The target is a treble clef zinc finger domain-containing protein from Chloroflexota, and the sequence used may be a single domain of it. Its site lies mostly on loops, taking in the N-terminal stretch, a neighbouring hydrophobic patch and a glycine- and lysine-rich segment.

Target sequence: MGKISPEYNLKVLYPDIAKQWDIKKNHPLKPEDFTPGSGKKKIWWICEKQHSYDSTIKSRTRGTGCSMCCLESRK

Starting nanobody (VHH): QVQLQESGGGLVQAGGSLRLSCAASGSTSSIDFRGWYRQAPGKEREFVAGIFSGGTTNYADSVKGRFTISRDNDTVYLQMNSLKPEDTAVYYCAAFIEDEDNDFYAYSYWGQGTQVTVSS

Predicted complex (target, then binder):
Amino acid sequence: MGKISPEYNLKVLYPDIAKQWDIKKNHPLKPEDFTPGSGKKKIWWICEKQHSYDSTIKSRTRGTGCSMCCLESRK
Amino acid sequence: QVQLQESGGGLVQAGGSLRLSCAASGSTSSIDFRGWYRQAPGKEREFVAGIFSGGTTNYADSVKGRFTISRDNDTVYLQMNSLKPEDTAVYYCAAFIEDEDNDFYAYSYWGQGTQVTVSS
Repeated sequence: MGKISPEYNLKVLYPDIAKQWDIKKNHPLKPEDFTPGSGKKKIWWICEKQHSYDSTIKSRTRGTGCSMCCLESRK
Repeated sequence: QVQLQESGGGLVQAGGSLRLSCAASGSTSSIDFRGWYRQAPGKEREFVAGIFSGGTTNYADSVKGRFTISRDNDTVYLQMNSLKPEDTAVYYCAAFIEDEDNDFYAYSYWGQGTQVTVSS
């Protein structure tokens, strides 16, 4: 077992999710540092409408996104 | 320990099809993700397609609609249709087992690679 590889990480497998990474709030952590199934650490995200929120990578890769965008779309 | 054996590579004309196989043996029940990667001369190895243990599939944009990944027990298949000369590469099967206690660690296992050559 070793550190996660350049071939198997969030950026490689879920590039659209990785683009929403809040670089400033998560520094020095990068999407390349995490497995796609990572569920231990809350990560900061910025959605397309610029809402800031935290969630685990596991929740994001399973389809959970910004709660504010979800509420707005139901109205 | 996981061992991976690829097969099915070869030479094909553009527009043709190939089916790659990757048989896994050893401690296969713990594998979280199996996938195909490829490396063309002078380029870095890139992701092609993969399947999670739960059945979810992922594809690189460059192969979406042309390649299909599937799994039957311990064998993963890559059906490659509408092949282009740009698909020429050595294709590697890989398997990954994530550490449940650490978001930064995974075991990685790789096959030996199989050459795919697409002529114009």

Residues are numbered sequentially along each chain, not by an antibody scheme. All structures were modelled, and every effect came from comparing computed interfaces, with nothing measured. Each mutant was compared with the parent sequence, meaning the best design up to that point.

At the start, the binder's CDR3 lay against the target's N-terminus and its Phe34 to Lys41 loop. Binder Phe33, Phe47, Phe52 and Phe96 covered target Tyr8, Val12, Leu13, Tyr14 and Pro36, while framework Tyr37, Arg45 and Trp110 met target Glu7.

In N58L + D101W, the substitutions replaced a CDR2 asparagine hydrogen-bonded to the backbone of target Leu13 and a CDR3 aspartate that grazed target Lys40. The prediction was essentially unchanged, so the parent sequence stayed. Leu58 packed against target Leu13 and Tyr14, perhaps making up for the missing hydrogen bond, while Trp101 remained peripheral.

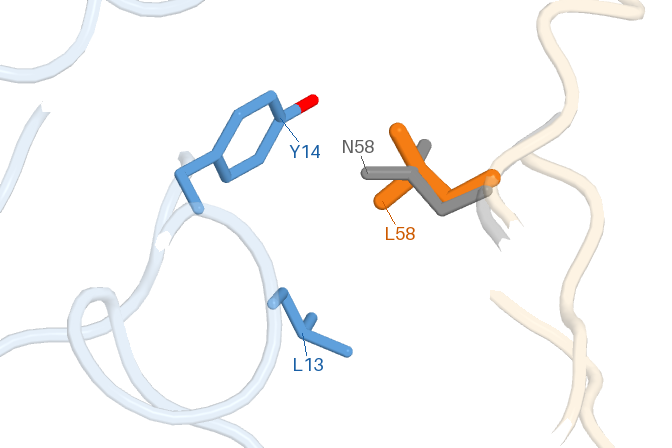
N58L beside target Leu13 and Tyr14, with the old side chain in gray, the new one in orange and target residues in blue. These views use one predicted model apiece and draw its polar contacts as dashes; the text follows the consensus of the predictions, so the two can differ.

D32E lengthened a CDR1 aspartate that only brushed target Tyr8. The result was a predicted loss. Glu32 made no better contact, and binder Phe52 and Glu98 stopped packing on target Pro36 and Thr35, respectively, suggesting an indirect effect on neighbouring loops.

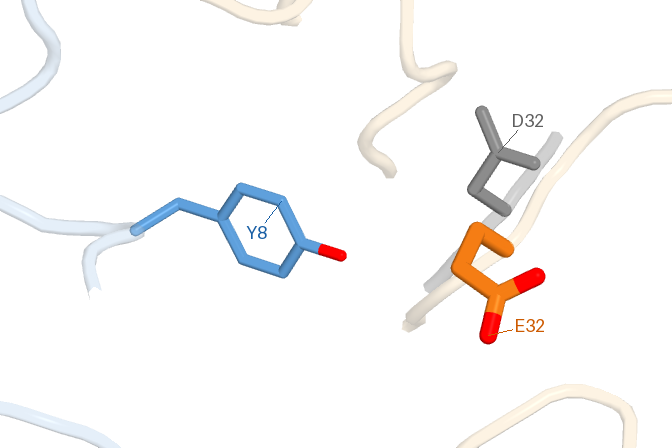
D32E beside target Tyr8.

D32S put a small neutral residue at the same position near target Tyr8. It made no appreciable predicted difference and was not kept. Ser32 stayed marginal, and shifts elsewhere may have cancelled out: binder Phe52 reached target Tyr8, but the salt bridge from binder Arg45 to target Glu7 disappeared.

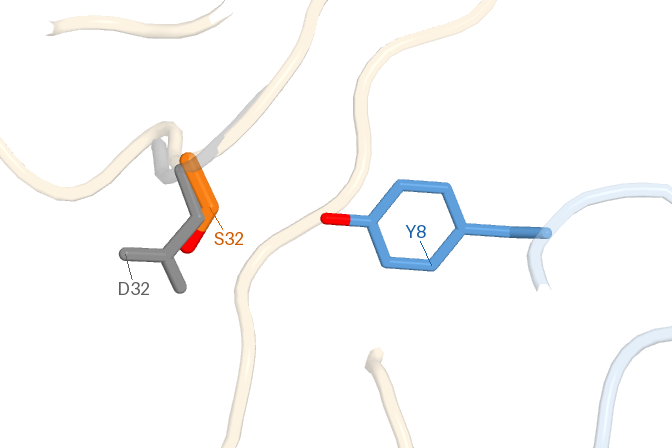
D32S beside target Tyr8.

E100L replaced a CDR3 glutamate that had little contact with target Lys40. This gave a predicted gain and became the parent sequence. Leu100 hardly touched the target either, but binder Phe52, Tyr105 and Tyr107 picked up packing on target Tyr8, Ile4 and Gly2, respectively. The substitution may have altered how CDR3 settled.

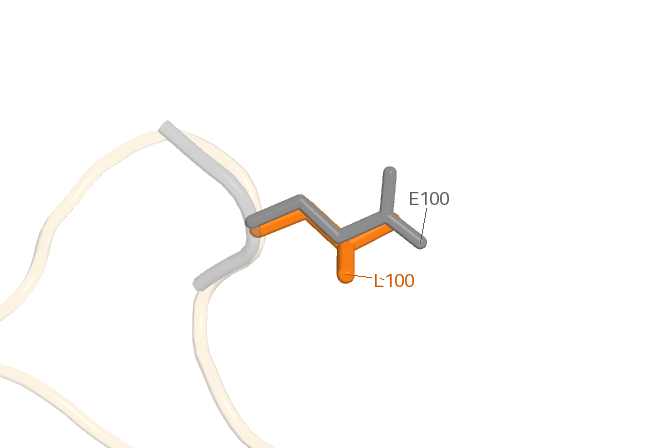
E100L, with no target residue close enough to be drawn.

Y105G removed a CDR3 ring that rested on target Gly2, Lys3 and Ile4. The mutant was predicted to be about level with the parent sequence, which was retained. Gly105 made only glancing contact, but binder Asp99 and Leu100 formed new hydrogen bonds to target Gly2 and Lys40, so a loop adjustment may have compensated.

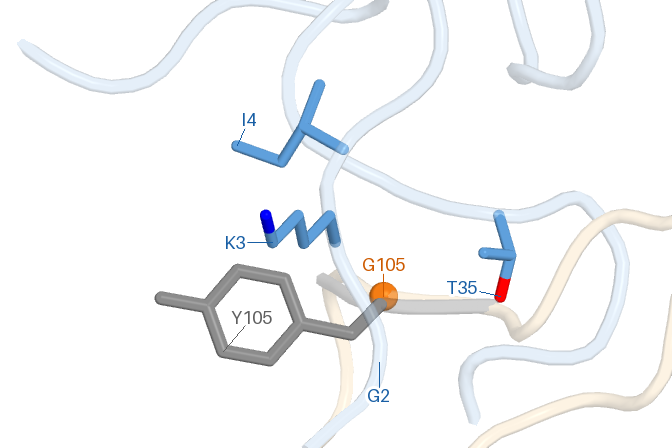
Y105G with target Gly2, Lys3, Ile4 and Thr35.

Y105Q exchanged that same ring on the target's N-terminal stretch for a flexible amide. A large predicted loss followed. Gln105 kept target Gly2 and Lys3 but not Ile4, and binder Phe52 left target Tyr8. Glycine had given up these contacts too, so the difference may be that glutamine brought no compensating hydrogen bonds.

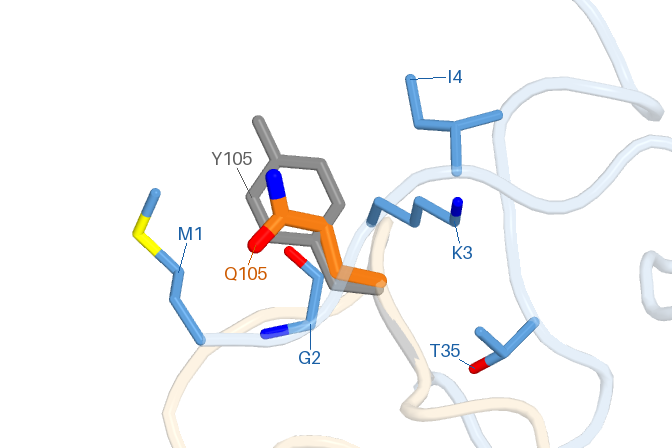
Y105Q with target Met1 to Ile4 and Thr35.

D103N neutralised a CDR3 aspartate that packed on target Phe34, Ser38 and Lys40 and hydrogen-bonded to the backbone of Gly39, Lys40 and Lys41. It produced a predicted loss. Asn103 no longer engaged target Phe34 or Lys41. A run of backbone NH groups is a classic site for a carboxylate, which an amide probably filled less well.

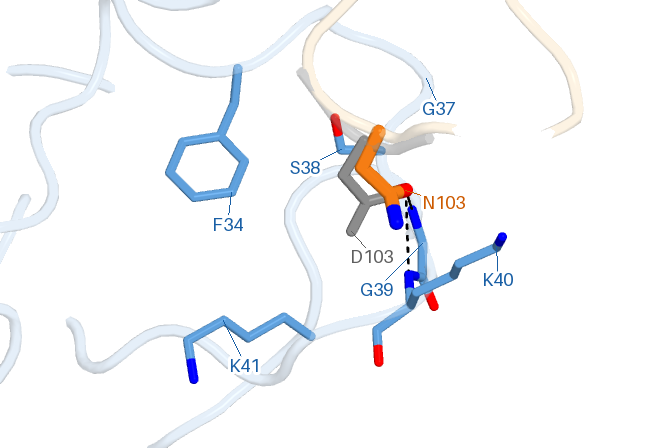
D103N with target Phe34 and Gly37 to Lys41.

Y107L replaced a CDR3 tyrosine that packed on target Met1 and Gly2 and hydrogen-bonded to the Met1 backbone. The model returned a predicted loss. Leu107 held no consistent contact with the target, and nothing new appeared in exchange, which may account for the result.

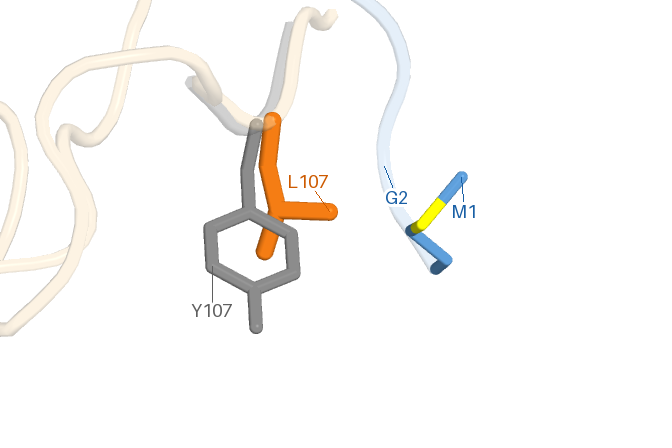
Y107L beside target Met1 and Gly2.

D103E kept the charge but lengthened the side chain bound to the backbone of target Gly39 to Lys41. The predicted loss was large. Glu103 gave up target Phe34 and Lys41, and binder Ala106 lost its backbone hydrogen bond to target Lys3. The extra methylene probably displaced CDR3, implying that reach mattered as well as charge.

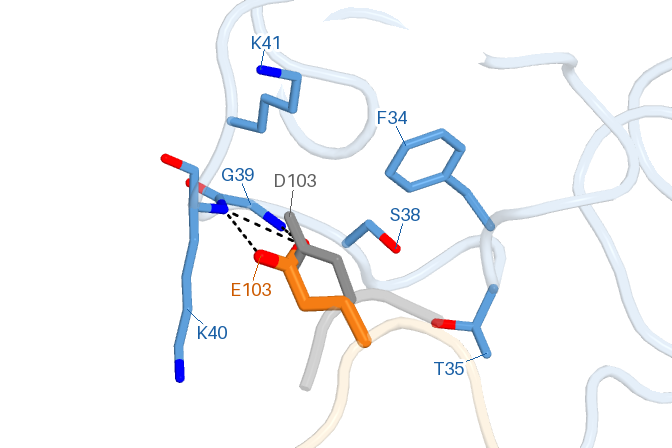
D103E with target Phe34, Thr35 and Ser38 to Lys41.

N58K changed the CDR2 asparagine that bonded to the backbone of target Leu13. It brought a predicted gain and joined E100L in the parent sequence. Lys58 preserved that hydrogen bond and added packing on target Tyr14. Its aliphatic stem and amine tip apparently combined what leucine and asparagine had each offered.

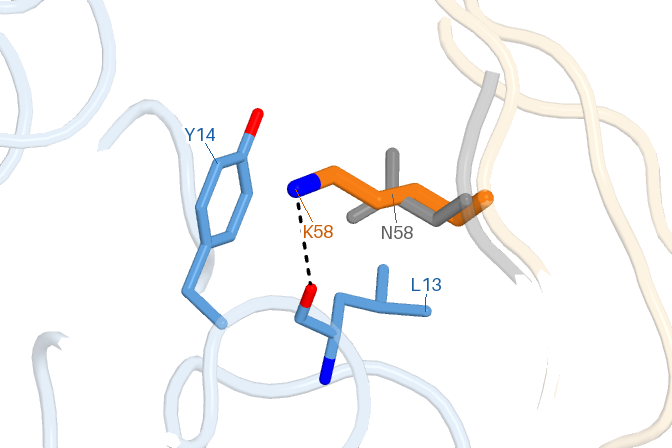
N58K beside target Leu13 and Tyr14.

D32S was then made in this updated parent sequence, where binder Asp32 still only skimmed target Tyr8. This time there was a large predicted loss. Ser32 remained marginal, while binder Tyr107 lost its hydrogen bonds to the backbone of target Met1 and Gly2. The local contacts did not explain why the background mattered so much.

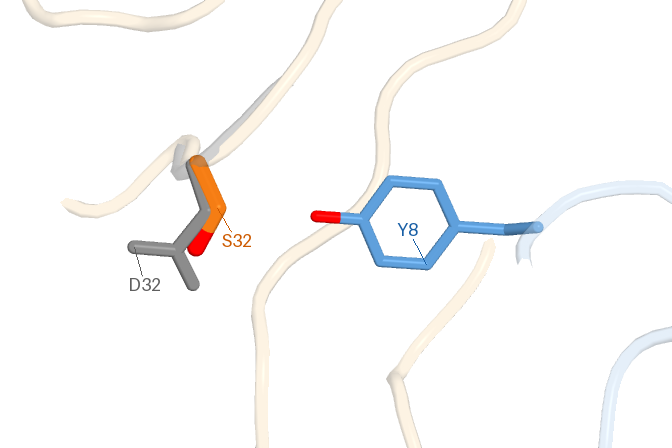
D32S next to target Tyr8.

F52N + D103N altered both the CDR2 ring lying on target Tyr8, Tyr14 and Pro36 and the aspartate bound to the target's Gly39 to Lys41 backbone. Together they caused a large predicted loss. Asn52 scarcely reached target Tyr14, and Asn103 again lacked the Phe34 and Lys41 contacts. D103N had been unfavourable alone, and the lost aromatic packing probably added to the cost.

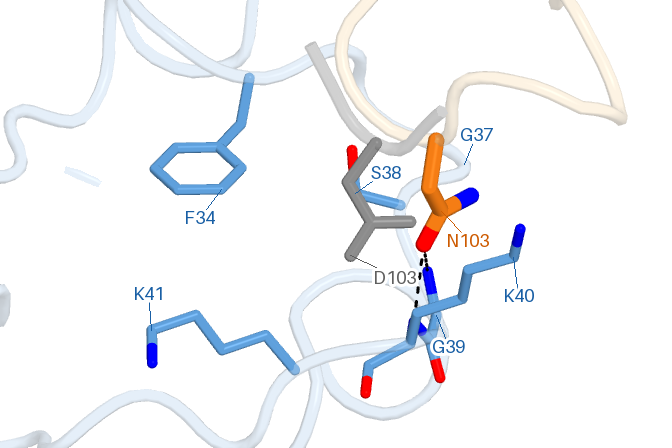
D103N with target Phe34 and Gly37 to Lys41.

D103E + Y105W lengthened that same aspartate and enlarged the ring on target Gly2, Lys3 and Ile4. This pair came out as a large predicted loss. Trp105 preserved the tyrosine's contacts, and Glu103 bonded to the target's loop backbone but missed Phe34. D103E alone had fared similarly, so little could be concluded about tryptophan.

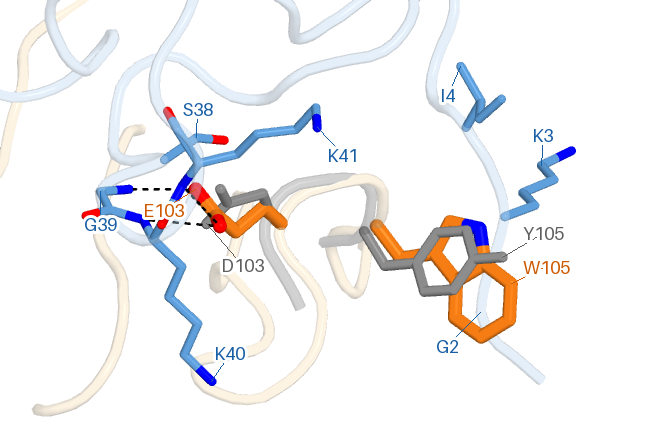
D103E + Y105W with target Gly2 to Ile4 and Ser38 to Lys41.

E98Q + F104Y changed a CDR3 glutamate hydrogen-bonded to target Tyr8, Thr35 and the Gly37 backbone, and a phenylalanine packed on target Leu29, Asp33 and Phe34. The outcome was a large predicted loss. Gln98 retained only target Thr35, and Tyr104 shifted from target Leu29 and Asp33 towards Ile4. Either the missing charge or the added hydroxyl could have been responsible.

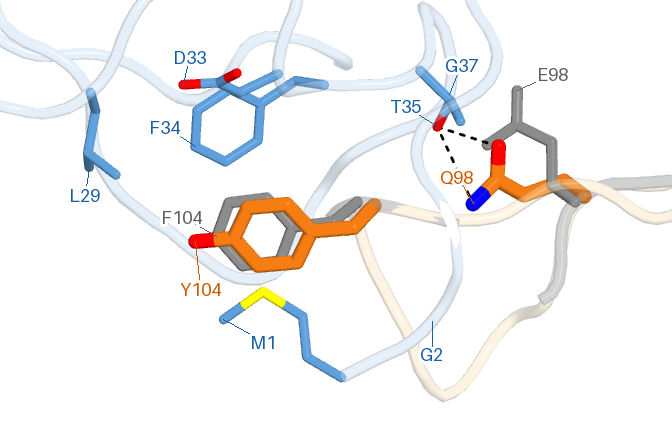
E98Q + F104Y with target Met1, Gly2, Leu29, Asp33 to Thr35 and Gly37.

F52V shrank the CDR2 residue spanning target Tyr8, Tyr14 and Pro36. It led to a large predicted loss. Val52 made only faint contact with target Tyr14, and several CDR3 contacts also vanished. As with asparagine, the side chain seemed too short to bridge the patch.

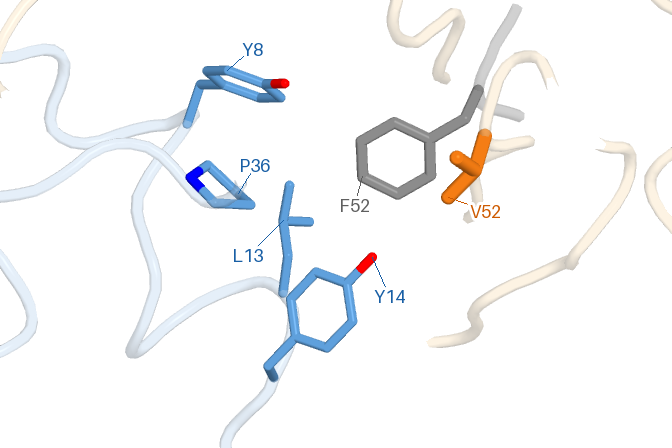
F52V with target Tyr8, Leu13, Tyr14 and Pro36.

F52V + Y105F combined that substitution with removal of the hydroxyl from the ring on target Gly2, Lys3 and Ile4. This was a predicted loss, though milder than with F52V alone. Val52 again fell short, Phe105 packed only on target Lys3, and binder Lys58 added packing on target Leu13. These contacts did not clearly explain the smaller penalty.

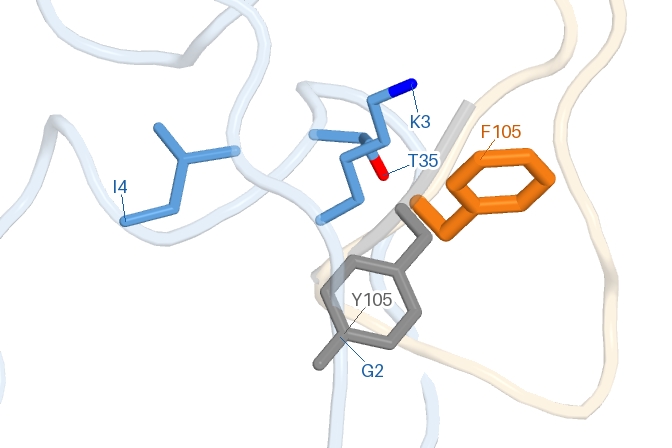
Y105F with target Gly2, Lys3, Ile4 and Thr35.

K58F + F96W replaced the lysine on target Leu13 and Tyr14 and enlarged a CDR3 ring packed on target Tyr8. The mutant showed a large predicted loss and could not be placed on the target with confidence. Phe58 could not supply the side-chain hydrogen bond and Trp96 may have crowded target Tyr8, but neither idea could be checked without a reliable structure.

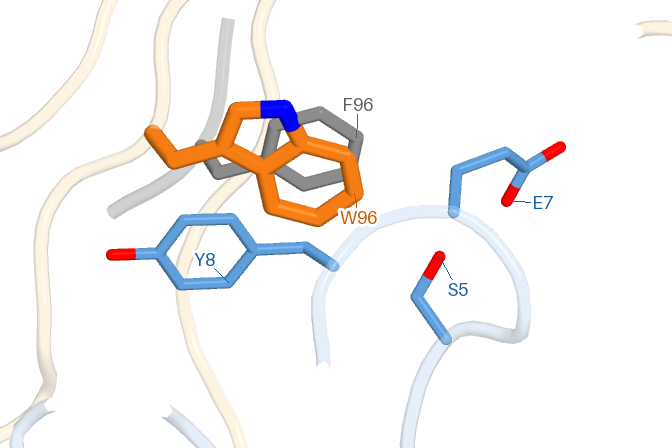
F96W with target Ser5, Glu7 and Tyr8.

N102S + Y107T shortened a CDR3 asparagine at the fringe of target Lys40 and the tyrosine that packed on and hydrogen-bonded to target Met1 and Gly2. A predicted gain resulted, and both were carried forward. Ser102 and Thr107 touched the target only lightly, while binder Phe104 added packing on target Ile4. CDR3 may have seated better, but the contacts left the gain largely unexplained, and neither substitution was tested alone.

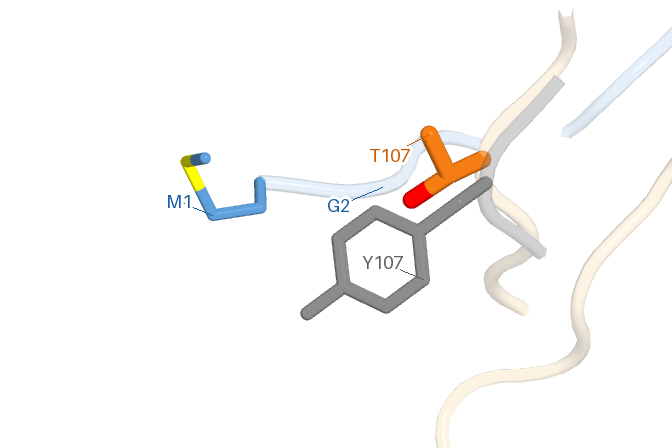
Y107T beside target Met1 and Gly2.

The best design overall was N58K + E100L + N102S + Y107T, with a confidently modelled interface and a large predicted gain over the starting nanobody.

Final sequence: QVQLQESGGGLVQAGGSLRLSCAASGSTSSIDFRGWYRQAPGKEREFVAGIFSGGTTKYADSVKGRFTISRDNDTVYLQMNSLKPEDTAVYYCAAFIEDLDSDFYATSYWGQGTQVTVSS

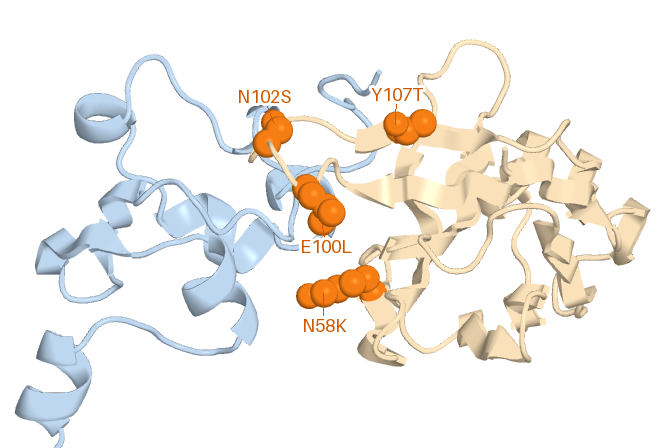
The final complex, with the target in pale blue, the binder in pale orange and side chains that differ from the start as orange spheres.

Overall, the predictions favoured a short carboxylate at binder position 103 against the backbone of target Gly39 to Lys41, and an aromatic ring at 52 across target Tyr8, Tyr14 and Pro36. At 58 they favoured lysine, able both to bond to the target's Leu13 backbone and to pack on Tyr14. Binder Glu98, Phe104 and Phe96 were best retained, although they were changed only in paired substitutions. Binder Phe33 and Phe47 on the hydrophobic patch, and Tyr37, Arg45 and Trp110 around target Glu7, contributed contacts but were never varied.

The room for predicted improvement in CDR3 lay at its edges, with Leu100 and the Ser102 and Thr107 pair. Position 105 accepted tyrosine or glycine. The predictions argued against asparagine or glutamate at 103, small residues at 52, glutamine at 105, leucine at 107 and replacing Asp32, despite its slight contact with the target.